The target is a DUF7660 domain-containing protein from Actinomycetes, and the sequence used here may be a single domain of it.

Target sequence: MDLDSQALNMSSRADLVEFLGGLADSFATHPERWQNANLPDFLNAWAAWLEDMDGYFQNRGESVPTSASWQLIAQMLLAARVYE

The binder is an antibody Fv, numbered sequentially along each chain.

Starting design: VH: QVQLLESGGKLVKPGGSLRLSCAASGFTFSVRPMIWIRQAPGKGLEWISYINYNGDKIIYADSLMGRFTISRDNAKNSLYLQMNSLRTEDTAVYYCARKGPYRAPDGPMIYGIVHWGQGTLVTVSS VL: DIVMTQSPLSLPVTPGEPASISCRSSQSLVDSDGLNLLEWYLQKPGQSPQLLIYLASNRFSGVPDRFSGSGSGTDFTLKISRVEAEDAGVYYCMQDLEFPYTFGGGTKVEIK

Here is the predicted structure of the unmutated complex.
Amino acid sequence: MDLDSQALNMSSRADLVEFLGGLADSFATHPERWQNANLPDFLNAWAAWLEDMDGYFQNRGESVPTSASWQLIAQMLLAARVYE
Amino acid sequence: QVQLLESGGKLVKPGGSLRLSCAASGFTFSVRPMIWIRQAPGKGLEWISYINYNGDKIIYADSLMGRFTISRDNAKNSLYLQMNSLRTEDTAVYYCARKGPYRAPDGPMIYGIVHWGQGTLVTVSS
Amino acid sequence: DIVMTQSPLSLPVTPGEPASISCRSSQSLVDSDGLNLLEWYLQKPGQSPQLLIYLASNRFSGVPDRFSGSGSGTDFTLKISRVEAEDAGVYYCMQDLEFPYTFGGGTKVEIK
């Protein structure tokens, strides 16, 4: 199951652990897919996306999260790879 | 809420130099790319420069011919444009702006330029 | 560079009537995710530009529903279903697919 599908179906801490392993493997095997390929750029993109995330959910017709969840953590990590 | 306030525009002679400033508030300036856009009197809009959050990625429009330098001071929430070797065709209102997200895999929230400053007029004339 | 061409250059409109503005790009504005990276702005007299439409068809927050954007690839349209006096100004399309970001030449909407 690809990372996008894992995030979509995310429901537990164990799911997030597996997802993080897949995310690390994705960087190791396909670093060209990561616009934010160093830690400072990745953390910056994470912060920027988190500040903007209400619009992400609104554009998708979804409820804006009011608290952290395993799925939200996966979503923000996926976004941090490429968000600018 | 979000505010961008440009300053420093004035009358300068051709060949002169000028530094524009943009004071930012109402958002986390230190994590945002910023841009300058200009508009000559009676003309359209021209993007001229981009700087990423920490200043390690900078892009200029070719029309500037290396004469301008964009910079930022994240501790002061300020964006700058140093303009050198000014020409009459640089006469314009200069806007600082915050660009929205570029592209994200899951469909970014807002593209384009959501927040514009009010502009500062630079006039280059003998 | 991607050239953005708008038409018409000037558009006098009677209040209450519809208006339509065209924007054409020299290359497709579709990104790798299938999104059209095309925005519309309004610059009212004496003001800074303001965002109206992003991603070709999404209204920005607070923009009245009489404004709509459509199109894909290289051909885009902004429509105003019933023009009001406060809609006067210059309308610009912009692509932000790639540097340099480029604007159309503008369409001046005047209320008759």
């Amino acid at each position: 199951m690809d990372l996008d599908s894992q995030a979509l179906n995310m429901s537990s801490r164990a799911d997030l652990v597996e997802f993080l392993g897949g995310l690390a493997d994705s960087f190791a095997t396909h670093p060209e897919r990561w616009q934010n390929a160093n830690l400072p750029d990745f953390l910056n993109a994470w912060a920027a996306w988190l500040e903007d995330m209400d619009g992400y959910f609104q554009n998708r017709g979804e409820s804006v999260p009011t608290s952290a969840s395993w799925q939200l953590i996966a979503q923000m990590l996926l976004a941090a790879r490429v968000y600018e | 809420q979000v505010q961008l306030l440009e300053s420093g525009g004035k009358l300068v002679k051709p060949g002169g130099s000028l530094r524009l400033s943009c004071a930012a508030s109402g958002f986390t300036f230190s994590v945002r790319p910023m841009i300058w856009i200009r508009q000559a009197p009676g003309k359209g809009l021209e993007w001229i420069s981009y700087i990423n959050y920490n200043g390690d990625k900078i892009i200029y429009a070719d029309s500037l011919m290396g004469r301008f330098t964009i910079s930022r001071d994240n501790a002061k929430n300020s964006l700058y444009l140093q303009m050198n070797s000014l020409r009459t065709e640089d006469t314009a209102v200069y806007y600082c702006a915050r660009k929205g997200p570029y592209r994200a895999p899951d469909g970014p929230m807002i593209y384009g330029i959501v927040h514009w400053g009010q502009g500062t007029l630079v006039t280059v004339s003998s | 560079d991607i050239v953005m061409t708008q038409s018409p250059l000037s558009l006098p409109v009677t209040p209450g009537e519809p208006a339509s503005i065209s924007c054409r790009s020299s290359q497709s504005l579709v990104d790798s995710d299938g999104l059209n990276l095309l925005e519309w702005y309004l610059q009212k007299p004496g003001q800074s530009p303001q965002l109206l439409i992003y991603l070709a068809s999404n209204r920005f927050s607070g923009v009245p529903d009489r404004f709509s954007g459509s199109g894909s690839g290289t051909d885009f349209t902004l429509k105003i279903s019933r023009v009001e006096a406060e809609d006067a100004g210059v309308y610009y399309c912009m692509q932000d697919l790639e540097f340099p970001y480029t604007f159309g030449g503008g369409t001046k909407v005047e209320i008759k």

The site is mostly helical. It includes the target's acidic Asp41, Glu51 and Asp52, a patch formed by Tyr56, Asn59 and Arg60, and a tail ending in Tyr83 and Glu84. VH makes nearly all the starting contacts. Every structure and outcome here is computed, and none is measured.

## Mutant 1

VH Tyr53Ser/Arg98Thr changes two loops. In CDR-H2, Tyr53 hydrogen-bonds to target Asp41 and rests against Asn44. In CDR-H3, Arg98 forms a salt bridge with target Asp52. The prediction is that binding is greatly reduced. No reliable binding geometry emerges. The shorter side chains probably cannot reach these acids, but their effects cannot be separated.

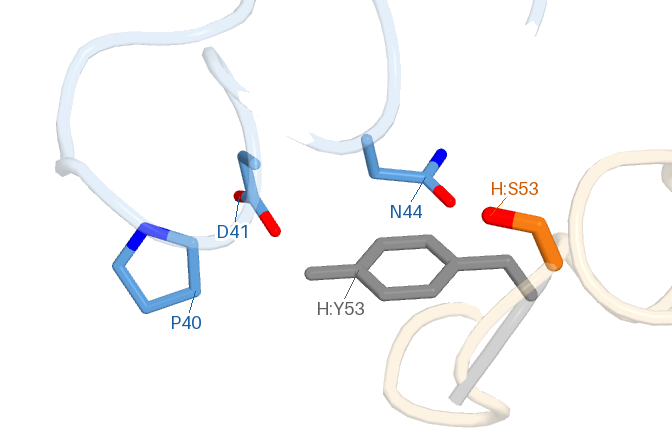
VH Tyr53Ser is overlaid on the earlier pose, with the old side chain gray, the new one orange, and target Pro40, Asp41 and Asn44 blue. Here and below, any dashes link polar atoms that lie close in one sampled model; the text goes by what most predictions agree on, which may be fewer bonds.

## Mutant 2

VH Arg32Leu/Pro108Arg replaces a CDR-H1 arginine that pairs with target Glu51 and Asp52, and a CDR-H3 proline that grazes target Asn59. The Fv is predicted to bind much less readily. Its placement becomes uncertain, plausibly because leucine cannot balance the acidic pair, though Arg108 may contribute.

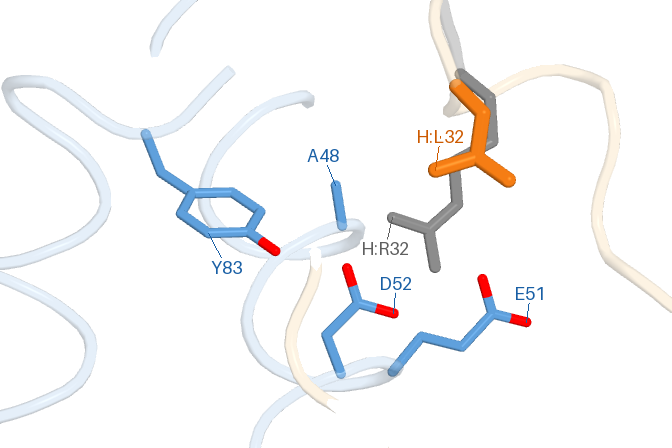
VH Arg32Leu is overlaid on the earlier pose beside target Ala48, Glu51 and Asp52.

## Mutant 3

VH Tyr53Leu/Ala104Met alters the tyrosine bonded to target Asp41 and a CDR-H3 alanine that brushes target Val82. Predicted affinity stands far below that of the best design so far. The complex cannot be modelled with confidence. Leucine, like serine, lacks tyrosine's long polar reach, although the bulkier residue at 104 could also be responsible.

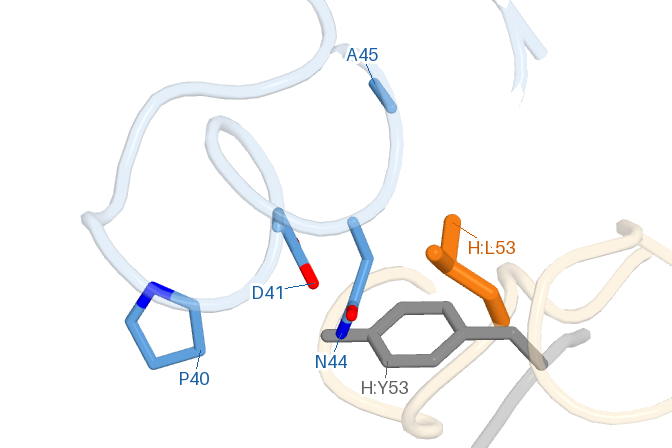
VH Tyr53Leu is shown with target Asp41 and Asn44.

## Mutant 4

VH Pro108Lys changes only the proline at the edge of target Asn59. The target is expected to find this Fv a looser partner. No dependable pose results, so contacts offer no explanation. Proline restricts the backbone and may help shape the starting loop.

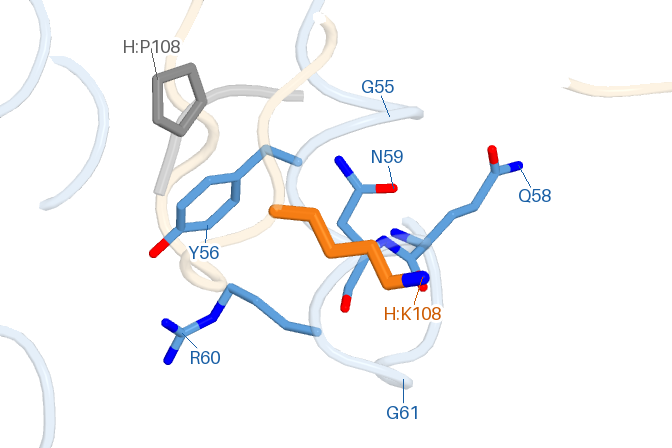
VH Pro108Lys is overlaid on the earlier pose near target Tyr56, Asn59 and Arg60.

## Mutant 5

VH Pro105Ile/Pro108Lys combines that lysine with replacement of the CDR-H3 proline lying against target Val82. The predicted effect is enhanced binding, and both mutations are carried forward.

The Fv shifts, leaving Ile105 without a consistent contact and Lys108 just brushing target Val82. VH Pro101 leaves target Tyr83. These contacts do not explain the gain. Comparison with mutant 4 points to Ile105, which may let the loop change shape when Lys108 is present.

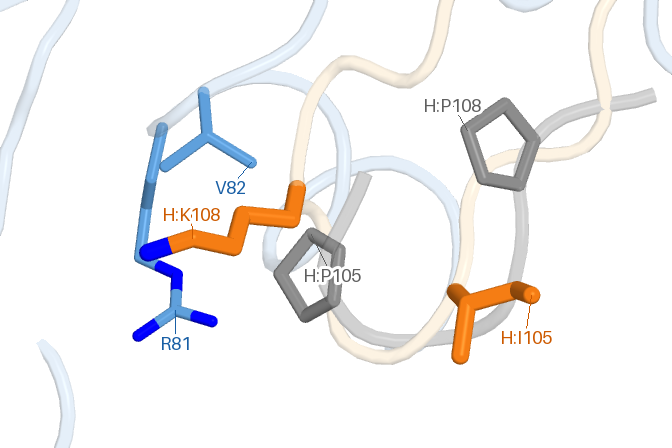
VH Pro105Ile/Pro108Lys is shown with target Arg81 and Val82.

## Mutant 6

VH Tyr102Lys replaces a CDR-H3 ring that lies against target Tyr83. The Fv is predicted to bind much more readily, and the mutation is kept.

The pose moves again, and the backbone of Lys102 hydrogen-bonds to that of target Glu84. VH Pro101 regains target Tyr83, VH Arg103 meets target Gln35, and VH Tyr53 bonds to the backbone of target Pro40. Exchanging the ring for a flexible chain probably lets the loop lie closer along the target's tail.

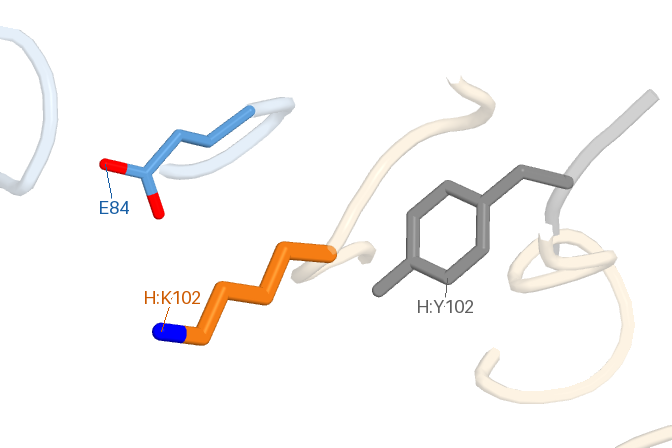
VH Tyr102Lys is shown beside target Glu84, with the old binder overlaid on the new pose.

## Mutant 7

VH Arg103Ser shortens the next residue, which touches target Gln35 and shares a backbone hydrogen bond with Glu84. Computed affinity stands far below that of the best design so far. Serine keeps neither contact and only grazes target Val82. VH Tyr53, Ala104 and Asp106 also lose contacts, suggesting that arginine helps seat the wider interface.

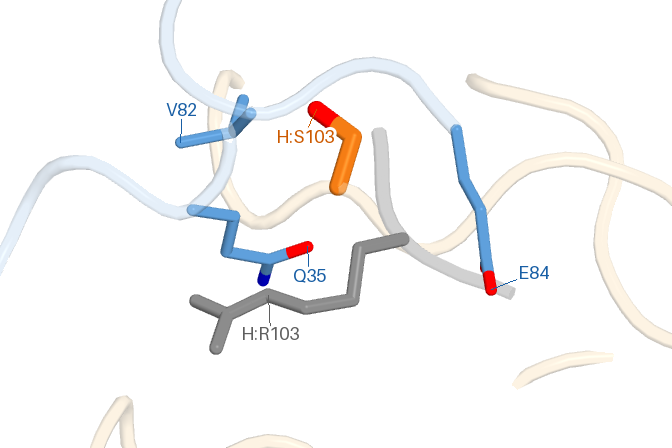
VH Arg103Ser is shown with target Gln35, Val82 and Glu84.

## Mutant 8

VH Lys108Asp reverses the charge of a residue now skimming target Asn59. The target is expected to find this Fv a tighter partner, and Asp108 is carried forward.

The aspartate rests against target Tyr56, hydrogen-bonds to Asn59 and forms a salt bridge with Arg60. VH Asp106 trades its contacts with target Tyr56 and Asn59 for its own bridge to Arg60. Negative charge likely suits this patch, where lysine would face a like charge.

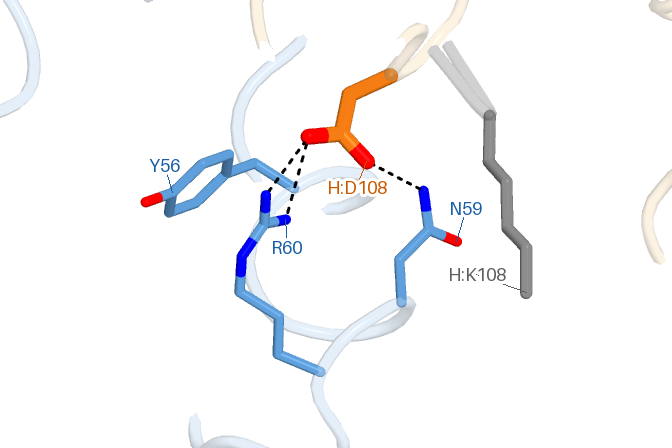
VH Lys108Asp is shown with target Tyr56, Asn59 and Arg60.

## Mutant 9

VH Arg103Ile puts a branched hydrophobic residue where arginine meets target Gln35 and Glu84. The prediction is sharply reduced binding. Isoleucine makes only glancing contact with target Gln35 and Val82, and the backbone bond disappears. VH Ala104 leaves target Tyr83, and VH Ile105 loses the packing it has by now acquired against target Leu78 and Ala79. The disturbance apparently spreads along the loop.

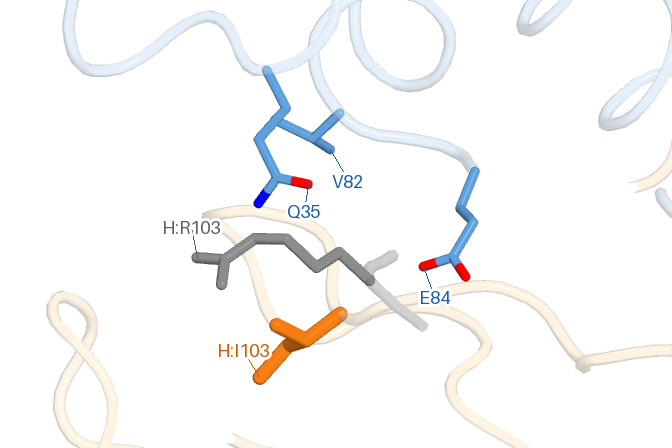
VH Arg103Ile is shown with target Gln35, Val82 and Glu84.

## Mutant 10

VH Arg103Gly removes the side chain that lies against target Gln35. The Fv is predicted to bind far less readily. Glycine skims the tail without bonding to target Glu84, and VH Ala104 and Asp108 lose contacts, although VH Ile105 reaches target Tyr56. Even a backbone bond, it seems, can depend on the side chain that positions it.

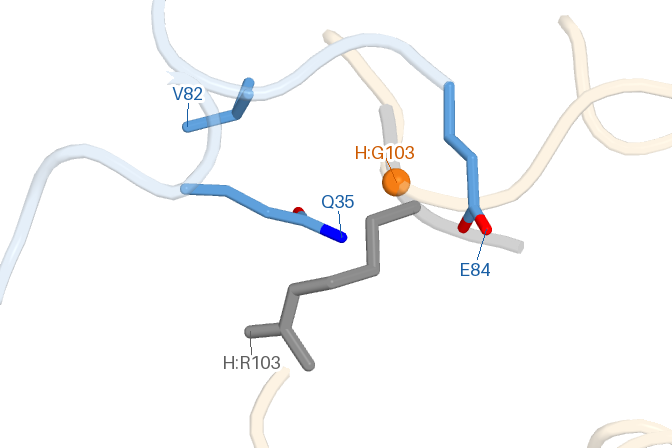
VH Arg103Gly is shown with target Gln35, Val82 and Glu84.

## Mutant 11

VH Phe27Arg changes a CDR-H1 residue in faint contact with target Glu51. Predicted affinity stands far below that of the best design so far. No convincing pose emerges, despite the nearby acid. Phenylalanine here commonly packs into the antibody itself, so a charge may unsettle the loop.

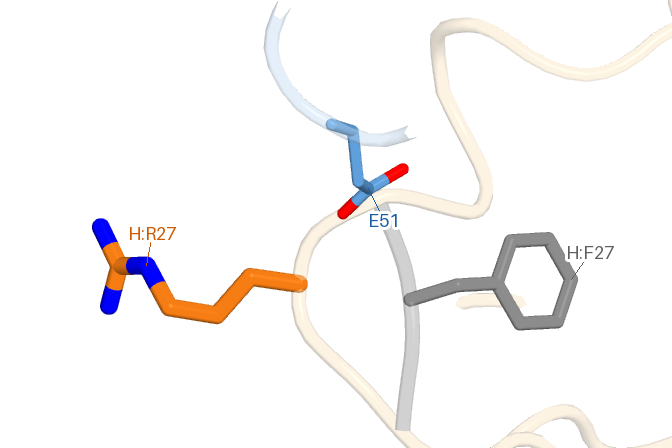
VH Phe27Arg is overlaid on the earlier pose beside target Glu51.

## Mutant 12

VH Asp108Glu/Met109Phe enlarges adjacent CDR-H3 residues. Asp108 engages target Tyr56, Asn59 and Arg60, while Met109 nestles among target Trp49, Asp52, Gly55, Tyr56 and Tyr83. The target is expected to find this Fv a looser partner. Glu108 keeps only target Tyr56, and Phe109 loses target Trp49. The longer acid, the rigid ring or both may fit less well.

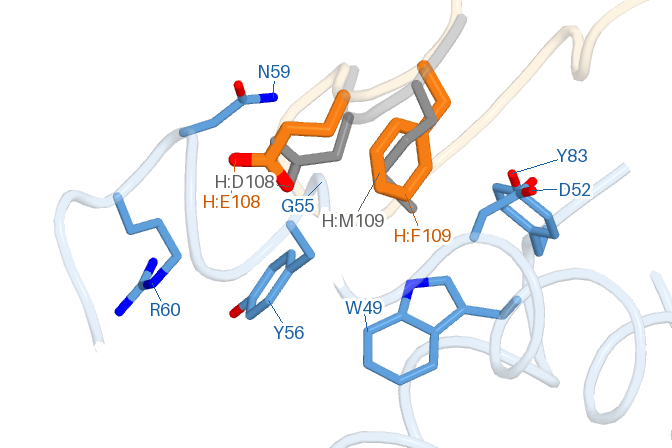
VH Asp108Glu/Met109Phe is shown with target Trp49, Tyr56, Asn59, Arg60 and Tyr83.

## Mutant 13

VH Arg32Ser/Pro101Phe replaces the arginine bridging target Glu51 and Asp52, and the CDR-H3 proline against target Tyr83. The predicted effect is a large reduction in binding. The Fv cannot be placed reliably. Lost charge pairing would agree with mutant 2, but phenylalanine may also distort CDR-H3.

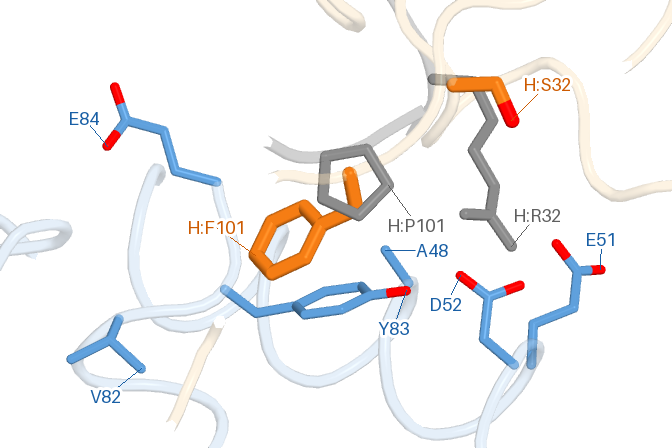
VH Arg32Ser/Pro101Phe is overlaid on the earlier pose with target Glu51, Asp52 and Tyr83.

## Mutant 14

VH Asp108Ser substitutes a neutral hydroxyl for the carboxylate that engages target Asn59 and Arg60. The Fv is predicted to bind less readily. Serine only brushes target Tyr56 and Asn59. The lost salt bridge and hydrogen bond probably outweigh new packing between VH Lys102 and target Glu84.

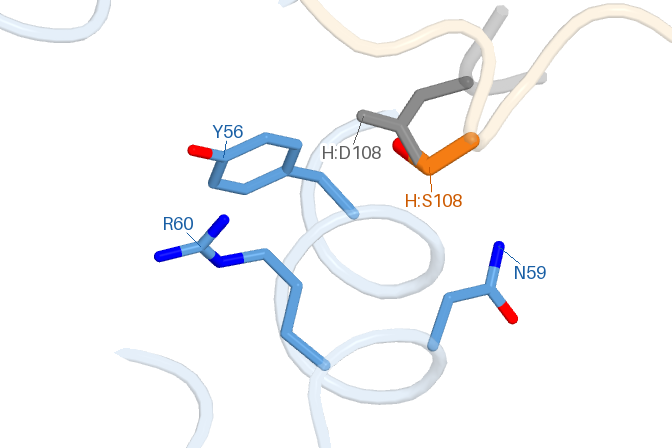
VH Asp108Ser is shown with target Tyr56, Asn59 and Arg60.

## Mutant 15

VH Arg103Tyr places an aromatic residue where arginine contacts target Gln35 and Glu84. Modelled affinity stands far below that of the best design so far. Tyrosine packs against target Gln35 and Val82 but lacks the backbone bond, as do serine, isoleucine and glycine. Bulk alone therefore seems insufficient. Arginine's attraction to the acidic terminus may help align the backbones.

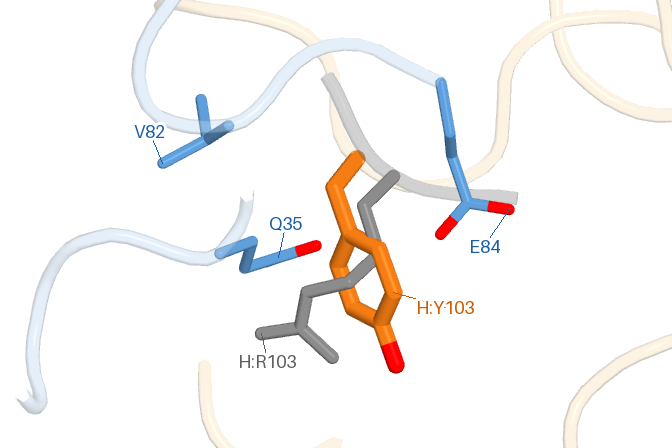
VH Arg103Tyr is shown with target Gln35, Val82 and Glu84.

## Mutant 16

VH Val31Met lengthens a CDR-H1 side chain resting on target Ala48. The target is expected to find this Fv a looser partner. Met31 lies against target Ala47 and Glu51 instead, and its backbone bonds to Asn44. Target Asn59 exchanges its hydrogen bond with VH Asp108 for bonds with VH Tyr111 and VL Tyr54. The new contacts do not explain the decline, though the larger residue may nudge the Fv out of position.

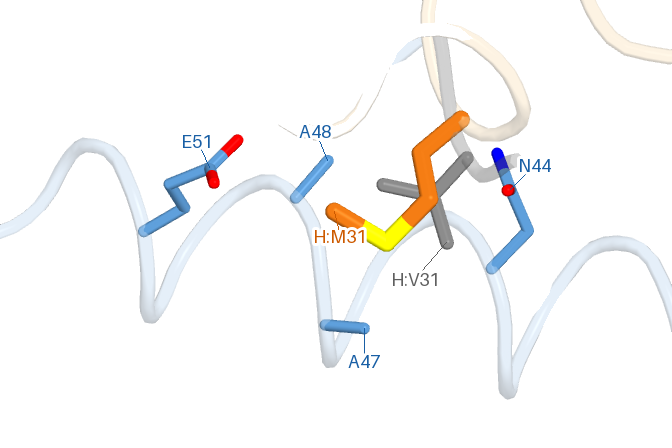
VH Val31Met is shown with target Asn44, Ala47, Ala48 and Glu51.

## Mutant 17

VH Arg32Asn/Arg103Val replaces the arginine at target Glu51 and Asp52 together with the one at target Gln35 and Glu84. The prediction is greatly reduced binding. No trustworthy pose remains. Both changes plausibly contribute, but their shares are unknown.

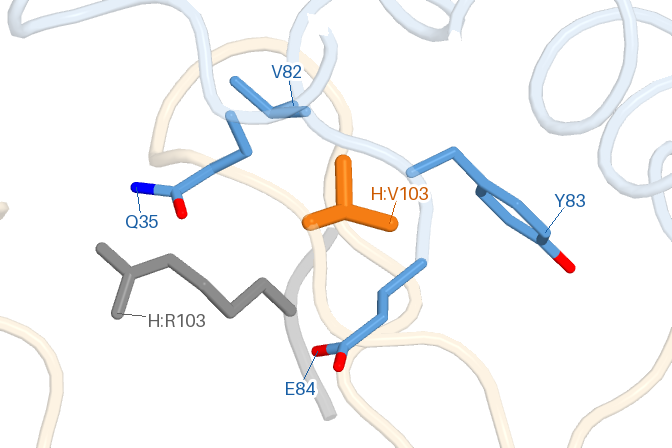
VH Arg103Val is shown with target Gln35, Val82, Tyr83 and Glu84.

## The final design

Mutant 8 is the best overall. It carries VH Tyr102Lys/Pro105Ile/Pro108Asp and is predicted to bind far better than the starting design, with a confidently modelled interface.

Final design: VH: QVQLLESGGKLVKPGGSLRLSCAASGFTFSVRPMIWIRQAPGKGLEWISYINYNGDKIIYADSLMGRFTISRDNAKNSLYLQMNSLRTEDTAVYYCARKGPKRAIDGDMIYGIVHWGQGTLVTVSS VL: DIVMTQSPLSLPVTPGEPASISCRSSQSLVDSDGLNLLEWYLQKPGQSPQLLIYLASNRFSGVPDRFSGSGSGTDFTLKISRVEAEDAGVYYCMQDLEFPYTFGGGTKVEIK

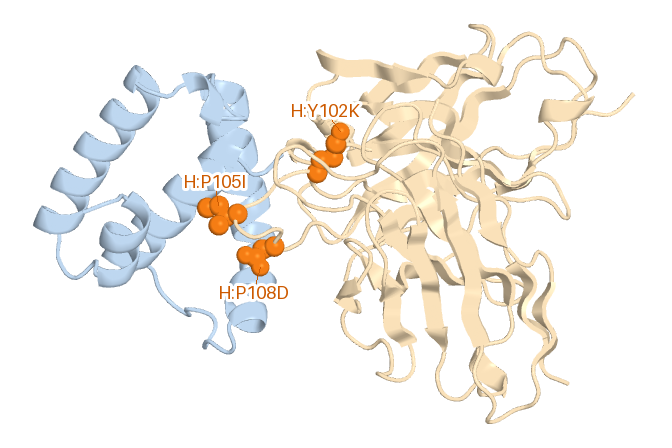
The final complex is shown with the target pale blue, the binder pale orange, and side chains that differ from the start as orange spheres.

The predictions favor a binder that meets the target's acidic helix with VH Arg32 and Thr28 at Glu51, Arg32 also at Asp52, and VH Tyr53 at Asp41. The evidence for Arg32 and Tyr53 comes only from paired mutations, and Thr28 is untested. Compact VH Val31 suits target Ala48.

In CDR-H3, they favor Lys102 and Arg103 for backbone pairing with target Glu84, and hydrophobic Ile105 against target Leu78 and Ala79. A short acid at VH 108 suits target Asn59 and Arg60, while flexible VH Met109 fits among target Trp49, Tyr56 and Tyr83. They argue against replacing VH Arg103, putting arginine in place of VH Phe27, lengthening VH Val31 or neutralizing VH Asp108.